User: What chemical problem does this site pose for a binder?

Advisor: The target, a helix-turn-helix type 11 domain-containing protein from a marine sediment metagenome, offers a mostly helical surface where exposed aromatic and aliphatic side chains lie among charged ones. A binder must cover the greasy parts without leaving nearby polar groups stranded, away from both water and partners. All structures and binding effects here are predictions, drawn from computer-built interfaces rather than measurements.

User: The design is a 93-residue minibinder, and the sequences are these.

Target: MTAPCTEYSALRVVRKVLPTGWVTTREMASRTGLSDKNVRDSLWAMVSLHEATVRSVGKTRRYYWRRT

Starting binder: SLKEKKLEIIFILFDKAKKLAKKKKIDFDDLMQVVASVTAAVFEIVDESPASKSELSKLTEKEFDKILKKKGGKLKKEAEEIKDIYIDVILSL

Predicted complex (target, then binder):
């Protein structure tokens, strides 16, 4: 049994990995080994804390993220 | 206030936003554009000038209304429902 990947543990990993250049949610999931859901939750938490910036292109659902 | 308390508030709000998005069959990330934007704005203001729960509730409603005006369109009804939930969470702390 491994330690559960809690909301705080996932956020810690995403904080370490998020680059200053723009990346997609899927790229972050690939880099971290976390689920898309955990990555998105962590990224939105970082945005809420002013630690990340999010951009969407037009009306698409493709979101890009970077460290602020 | 401590970053840990902010994270507690954030994850409570995210859980409720996920449930609302699932119930109304809307895209979670579209809803979160509103929720996270409001949260970031409110936290920035409170960091500069601490507020009572009543003042925080009024500030939160003002920021929601501002963001919903900008976003307009198809998420307005759902975002107003999340606004009520958000304010309830704020007042419960």
């Amino acid at each position: 049994m491994t330690a559960p990947c809690t909301e705080y543990s996932a956020l810690r990993v995403v904080r370490k990995v998020l680059p200053t250049g723009w990346v997609t949610t899927r790229e972050m999931a690939s880099r971290t080994g976390l689920s898309d859901k955990n990555v998105r939750d962590s990224l939105w938490a970082m945005v809420s804390l002013h630690e990340a910036t999010v951009r969407s292109v037009g009306k698409t659902r493709r979101y890009y993220w970077r460290r602020t | 206030s401590l970053k840990e308390k902010k994270l507690e508030i954030i994850f409570i709000l995210f859980d409720k936003a996920k449930k609302l998005a699932k119930k109304k069959k809307i895209d979670f990330d579209d809803l979160m554009q509103v929720v996270a934007s409001v949260t970031a704005a409110v936290f920035e203001i409170v960091d500069e000038s601490p507020a009572s729960k009543s003042e925080l509730s009024k500030l939160t409603e003002k920021e929601f209304d501002k963001i919903l005006k900008k976003k307009g369109g198809k998420l307005k009804k759902e975002a107003e429902e999340i606004k009520d939930i958000y304010i309830d969470v704020i007042l419960s702390l």

How does it sit?

Advisor: The binder's first helix lies against the target's Tyr8, Leu11, Ala45 and Leu49, and its second runs past the target's Trp44, Ser48 and His50. Salt bridges reach the target's Arg40, Asp41 and Glu51.

User: Each mutant edits the binder and is compared with the running best, initially the starting design. What about glutamate in place of Lys3 and serine in place of Ala40?

Advisor: Predicted binding is improved, and this becomes the running best. Lys3 pairs with the target's Glu51 but sits near its like-charged Arg15; glutamate reverses that arrangement, bridging to Arg15. Ser40 keeps alanine's backbone hydrogen bond to the target's His50 and adds one through its hydroxyl. Either edit could account for the gain.

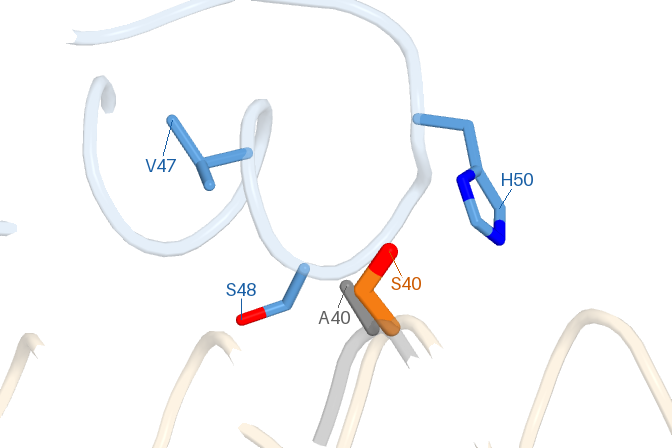
Serine in place of Ala40 near the target's Val47, Ser48 and His50, with the old side chain gray, the new one orange and target residues blue. The close-ups each come from a single predicted structure, whose polar contacts are dashed; some don't hold up in repeat predictions, and the text doesn't count them.

User: And methionine in place of Phe11, with tyrosine in place of Phe14?

Advisor: This mutant is predicted to bind far worse. Phe11 spans the target's Glu7, Tyr8, Leu11 and Ala45, while methionine reaches only Glu7 and Tyr8, and the binder's Leu7 loses its hold too. Tyr14 gains hydrogen bonds to the target's Ser48 and nearby backbone, but these apparently cannot repay the lost packing, or the cost of stripping water from a hydroxyl.

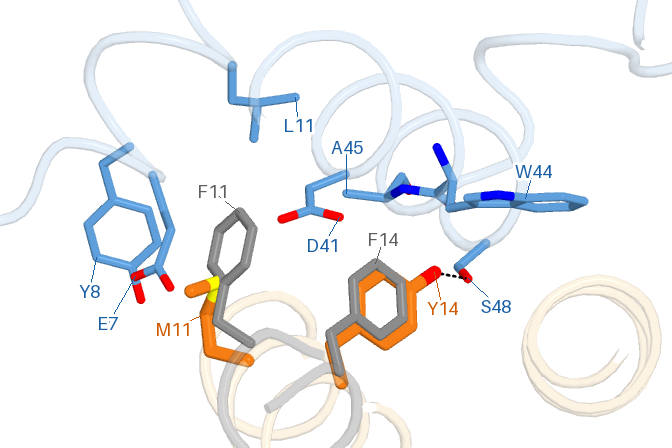
Methionine in place of Phe11 and tyrosine in place of Phe14, with the target's Tyr8, Leu11, Trp44, Ala45 and Ser48.

User: What of glutamate in place of Asp30 and leucine in place of Thr39?

Advisor: Predicted binding is essentially unchanged, so the running best stays. Asp30's salt bridge with the target's Arg61 gives way to a glancing contact with its Tyr63, and leucine rests against the target's Ser48 as threonine does. The bridge may be worth little, or the edits may offset each other.

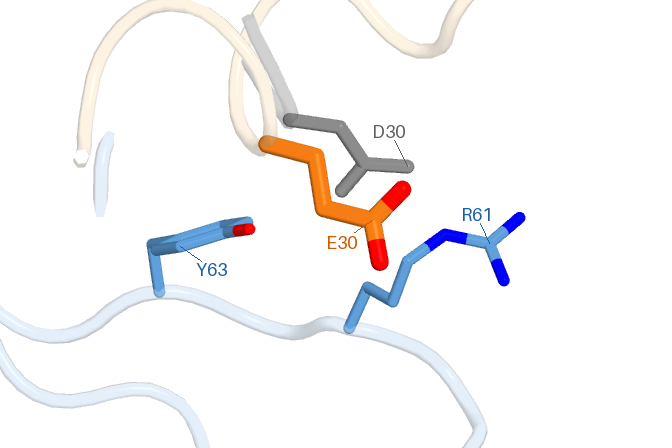
Glutamate in place of Asp30, beside the target's Arg61 and Tyr63.

User: Suppose there is leucine in place of Glu44 and leucine in place of Ala79.

Advisor: That mutant is predicted to bind better, and both edits carry forward. Position 44 lies against the target's His50 either way, but leucine may cover the ring without the cost of shielding a charge. The binder's Phe28 also gains contact with the target's Arg40. Position 79 stays off the interface, though it could contribute through the fold.

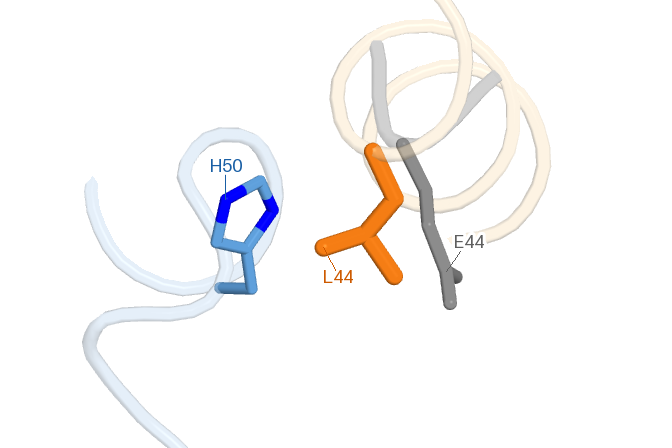
Leucine in place of Glu44, beside the target's His50.

User: How about isoleucine in place of Glu3 and leucine in place of Phe43?

Advisor: Predicted binding is greatly reduced. Isoleucine reaches the target's Leu49 but gives up the salt bridge to its Arg15. Phe43 rests on that same Leu49, which the shorter leucine only grazes. Both losses plausibly matter.

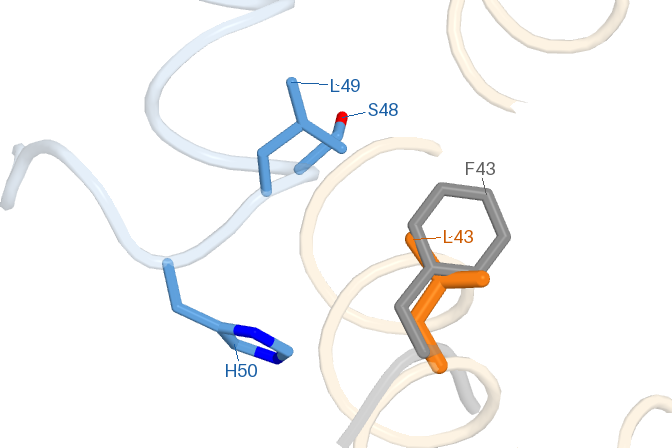
Leucine in place of Phe43, with the target's Ser48, Leu49 and His50.

User: What happens with leucine in place of Ala36 and glycine in place of Ser40?

Advisor: The mutant is predicted to bind much worse, and no reliable bound arrangement emerges. In the running best, Ala36 sits against the target's Trp44 and Ser40 against its Ser48. Leucine may be too bulky there, and glycine tends to loosen a helix, but there are no dependable new contacts to check.

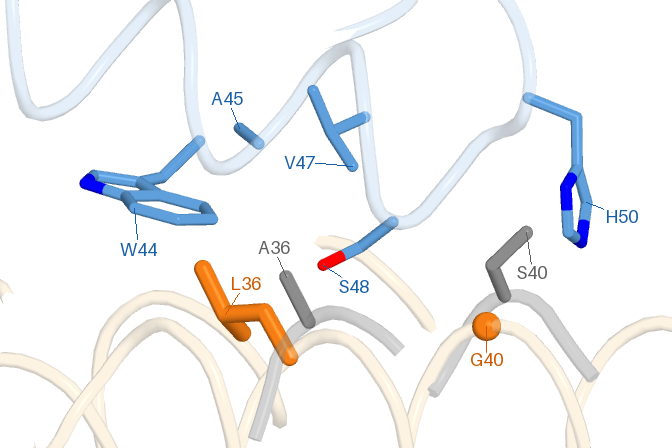
Leucine in place of Ala36 and glycine in place of Ser40, near the target's Trp44, Val47, Ser48 and His50.

User: And tyrosine in place of Asp29, with leucine in place of Ala36?

Advisor: Again predicted binding is sharply reduced, and the binder's placement is uncertain. Asp29 hydrogen-bonds to the target's Trp44 and lies against its Arg40 and Tyr63, a setting that should suit a small acid. Leucine at 36 is common to this mutant and the previous one, which suggests crowding without isolating it.

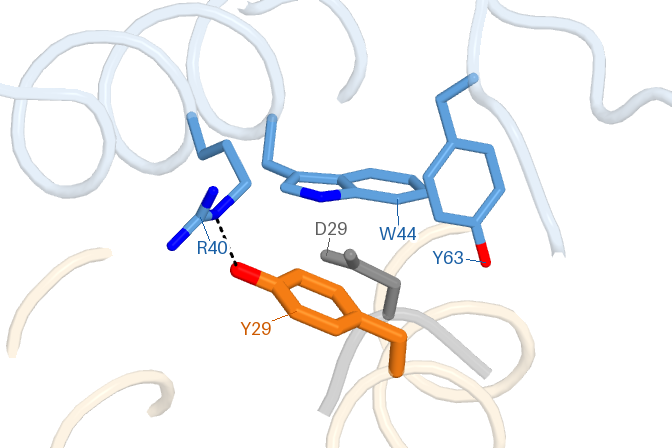
Tyrosine in place of Asp29, with the target's Arg40, Trp44 and Tyr63.

User: What about tryptophan in place of Leu7 and asparagine in place of Ser40?

Advisor: This pair is predicted to bind far worse. Leu7 touches the target's Tyr8 and Leu11; tryptophan keeps only Leu11, and the binder's Phe11 loses the target's Ala45. Asparagine leaves the target's Ser48 and hydrogen-bonds to its His50 and Val47 backbone. The larger side chains may disturb the fit more than those bonds help.

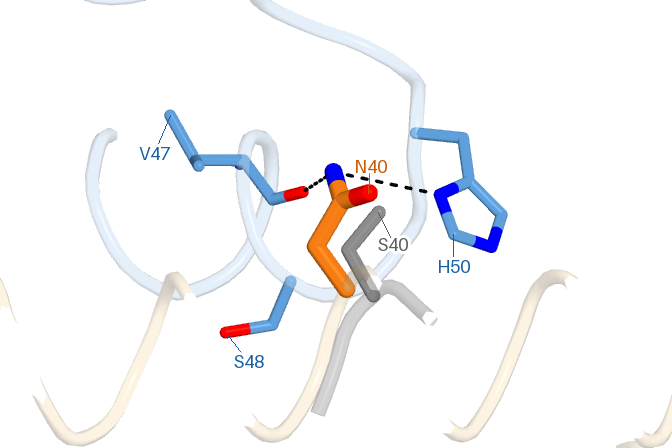
Asparagine in place of Ser40, with the target's Val47, Ser48 and His50.

User: Consider arginine in place of Lys6 and glutamine in place of Phe43.

Advisor: Predicted binding is heavily reduced. Both original residues lean on the target's Leu49, lysine presumably through its hydrocarbon stem. Arginine only brushes it, and glutamine shifts to the target's His50. Uncovering that greasy leucine is a likely cost.

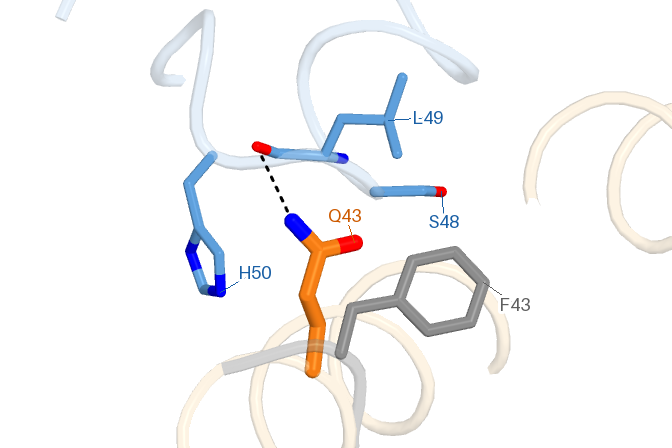
Glutamine in place of Phe43, near the target's Ser48, Leu49 and His50.

User: How do valine in place of Glu4, glutamate in place of Met32 and proline in place of Ala36 fare?

Advisor: Together they are predicted to bind far worse, with no trustworthy model of the complex. Glu4 has no steady target contact, but Met32 and Ala36 both lie on the target's Trp44. Glutamate would bring charge to that ring's greasy surface, and proline would interrupt the helix's backbone hydrogen bonds. Either could be responsible.

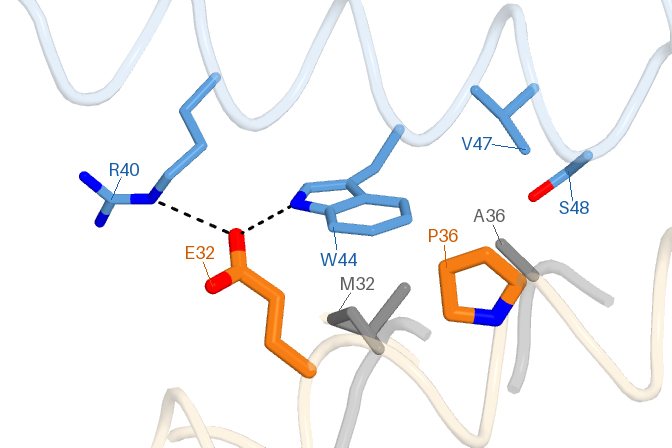
Glutamate in place of Met32 and proline in place of Ala36, with the target's Arg40, Trp44, Val47 and Ser48.

User: And phenylalanine in place of Glu3, isoleucine in place of Glu4 and leucine in place of Ile10?

Advisor: Predicted binding is reduced. Phenylalanine lies against the target's Arg15 and Leu49 but cannot form the salt bridge. Leu10 keeps isoleucine's contacts with the target's Ala45, Ser48 and Leu49, and position 4 remains uninvolved. As with isoleucine at 3, the lost charge pair is a reasonable suspect.

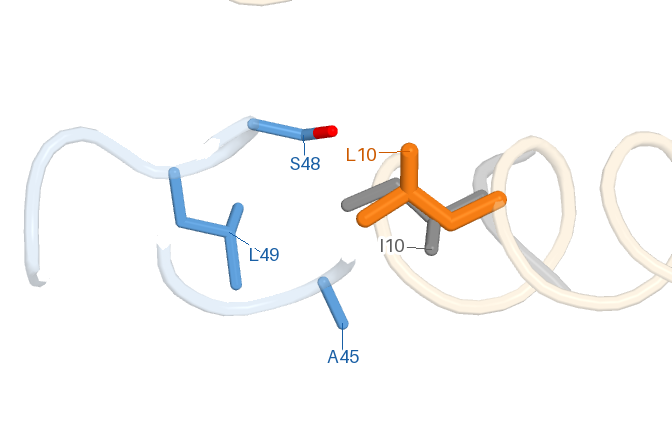
Leucine in place of Ile10, with the target's Ala45, Ser48 and Leu49.

User: What of leucine in place of Glu4, leucine in place of Phe11 and tyrosine in place of Phe28?

Advisor: These are predicted to bind much worse. At position 11, leucine retains only the target's Glu7, losing its Tyr8, Leu11 and Ala45. Tyr28 leaves the target's Arg40 and skims its Asp41 and Trp44, while position 4 still makes no steady contact. Taken with the methionine mutant, this suggests that position 11 needs the ring's breadth.

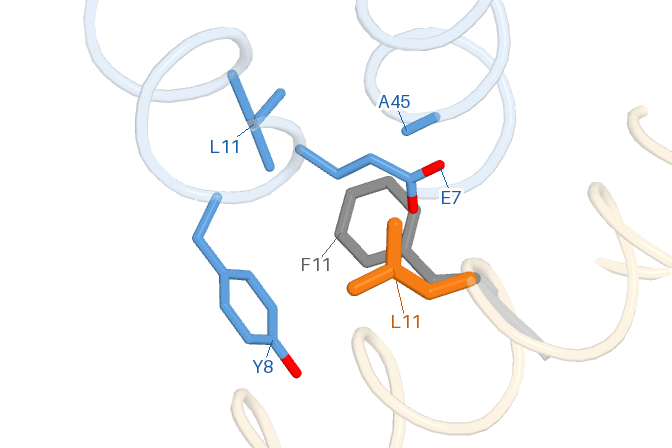
Leucine in place of Phe11, with the target's Glu7, Tyr8, Leu11 and Ala45.

User: Suppose we have leucine in place of Phe28, glutamate in place of Gln33 and threonine in place of Val35.

Advisor: Predicted binding is improved, making this the running best. Leu28 drops the contact with the target's Arg40, Glu33 stays on its Trp44 but loses a hydrogen bond to its Tyr63, and position 35 remains off the interface. Elsewhere, the binder's Leu7 regains the target's Leu49, and Thr39 hydrogen-bonds to the target's Ser48. With losses alongside gains, the contacts don't clearly explain the result.

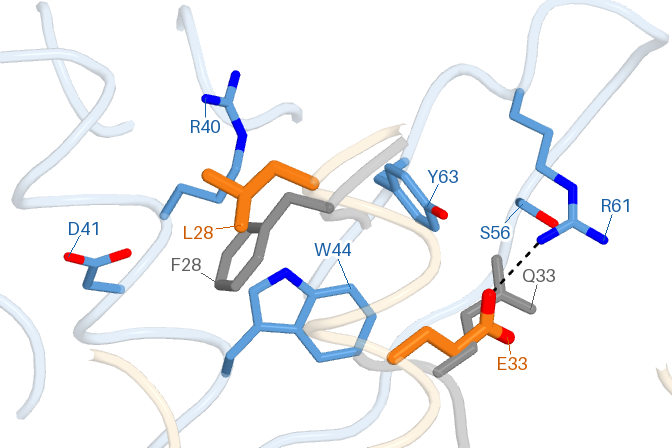
Leucine in place of Phe28 and glutamate in place of Gln33, near the target's Arg40, Trp44, Arg61 and Tyr63.

User: What about glutamine in place of Glu33 and valine in place of Leu59?

Advisor: The mutant is predicted to bind worse. Either residue at 33 touches the target's Trp44, position 59 stays clear of the target, and the target's Leu49 exchanges the binder's Leu7 for Phe43. Glutamate's charge may suit the target's nearby arginines, though it forms no salt bridge; valine could also weaken the binder's third helix.

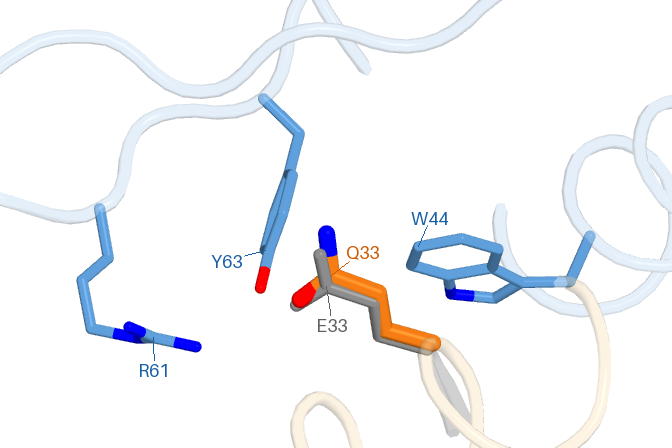
Glutamine in place of Glu33, with the target's Trp44, Arg61 and Tyr63.

User: And threonine in place of Ile12, with arginine in place of Leu44?

Advisor: Here predicted binding is reduced. Arginine still lies against the target's His50, but the binder's Thr39 loses its hydrogen bond to the target's Ser48. Leucine now features in better designs than either charged residue tried at 44, hinting at a nonpolar preference. Thr12 makes no steady target contact but might disturb the fold.

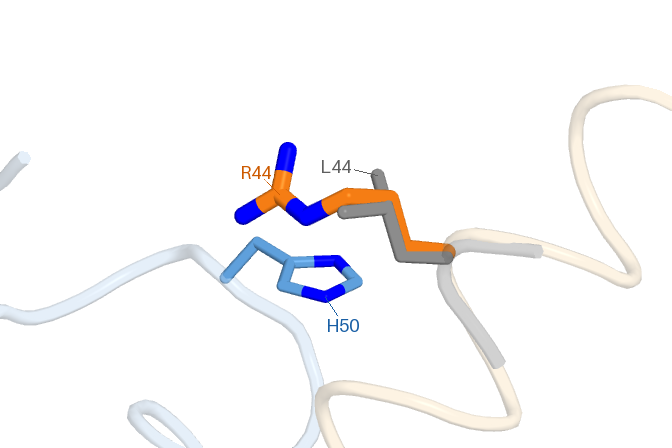
Arginine in place of Leu44, beside the target's His50.

User: How about glutamate in place of Asp30 and glutamine in place of Leu93?

Advisor: That combination is predicted to bind worse. Asp30's faint contact with the target's Arg61 disappears, as does the hydrogen bond from the binder's Thr39, and position 93 is off the interface. Glutamate at 30 appeared earlier in a neutral mutant, so the cause is unclear.

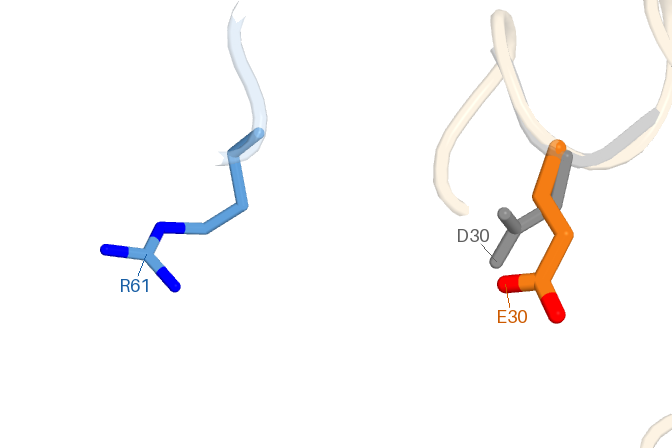
Glutamate in place of Asp30, near the target's Arg61.

User: What happens with asparagine in place of Glu8, glutamine in place of Glu33 and lysine in place of Pro50?

Advisor: Predicted binding is reduced, though the contacts hardly change. Asn8 grazes the target's Tyr8 as glutamate does, and also its Met1; Gln33 stays on the target's Trp44; position 50 has no steady partner. Every edit makes the binder less negative, which may matter near the target's arginines, but none is isolated.

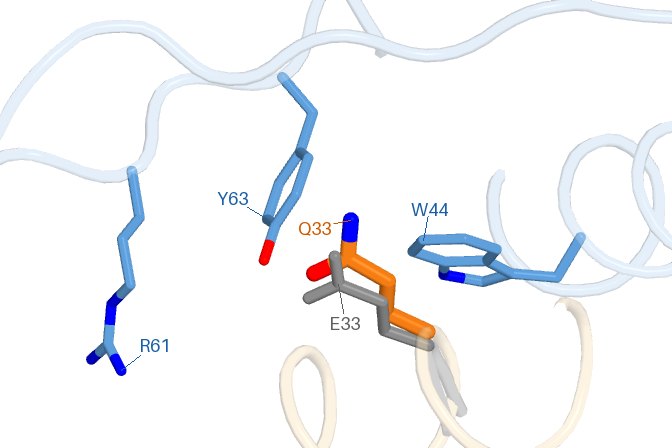
Glutamine in place of Glu33, near the target's Trp44, Arg61 and Tyr63.

User: Which design is best overall?

Advisor: The one carrying Glu3, Leu28, Glu33, Thr35, Ser40, Leu44 and Leu79. It is predicted to bind far better than the start, with a confidently modelled interface.

Final binder: SLEEKKLEIIFILFDKAKKLAKKKKIDLDDLMEVTASVTSAVFLIVDESPASKSELSKLTEKEFDKILKKKGGKLKKELEEIKDIYIDVILSL

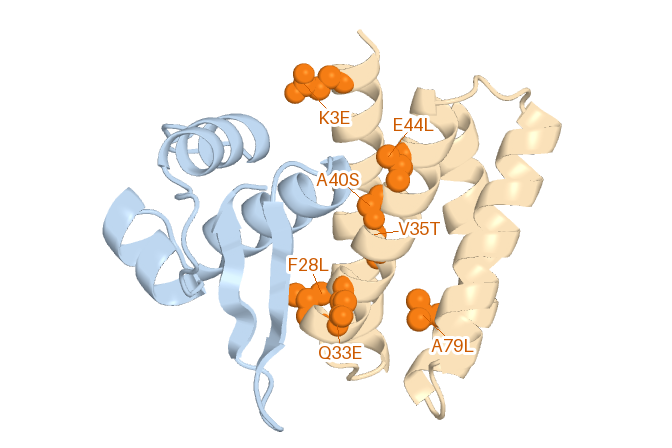
The whole final complex, with the target pale blue, the binder pale orange and side chains that differ from the start as orange spheres.

User: So what does this target want from a binder?

Advisor: Since the edits came in groups, individual preferences are inferences. The predictions favor a nonpolar first-helix face, with Leu7, Ile10, Phe11 and Phe14 covering the target's Tyr8, Leu11, Trp44, Ala45 and Leu49. They also favor keeping the binder's Lys6 and Phe43 near that Leu49, although Phe43's contact comes and goes.

On the second helix, they favor Met32 and a small Ala36 against the target's Trp44, and Ser40 and Leu44 at its His50. Around the edge, the binder's Glu3, Lys18 and Asp29 pair with the target's Arg15, Asp41 and Arg40, and glutamate seems preferable to glutamine at 33.

They argue against shrinking the binder's rings at 11 and 43, putting bulk or proline at 36, replacing the acid at 3 with a greasy residue, and buying hydrogen bonds at the expense of close packing.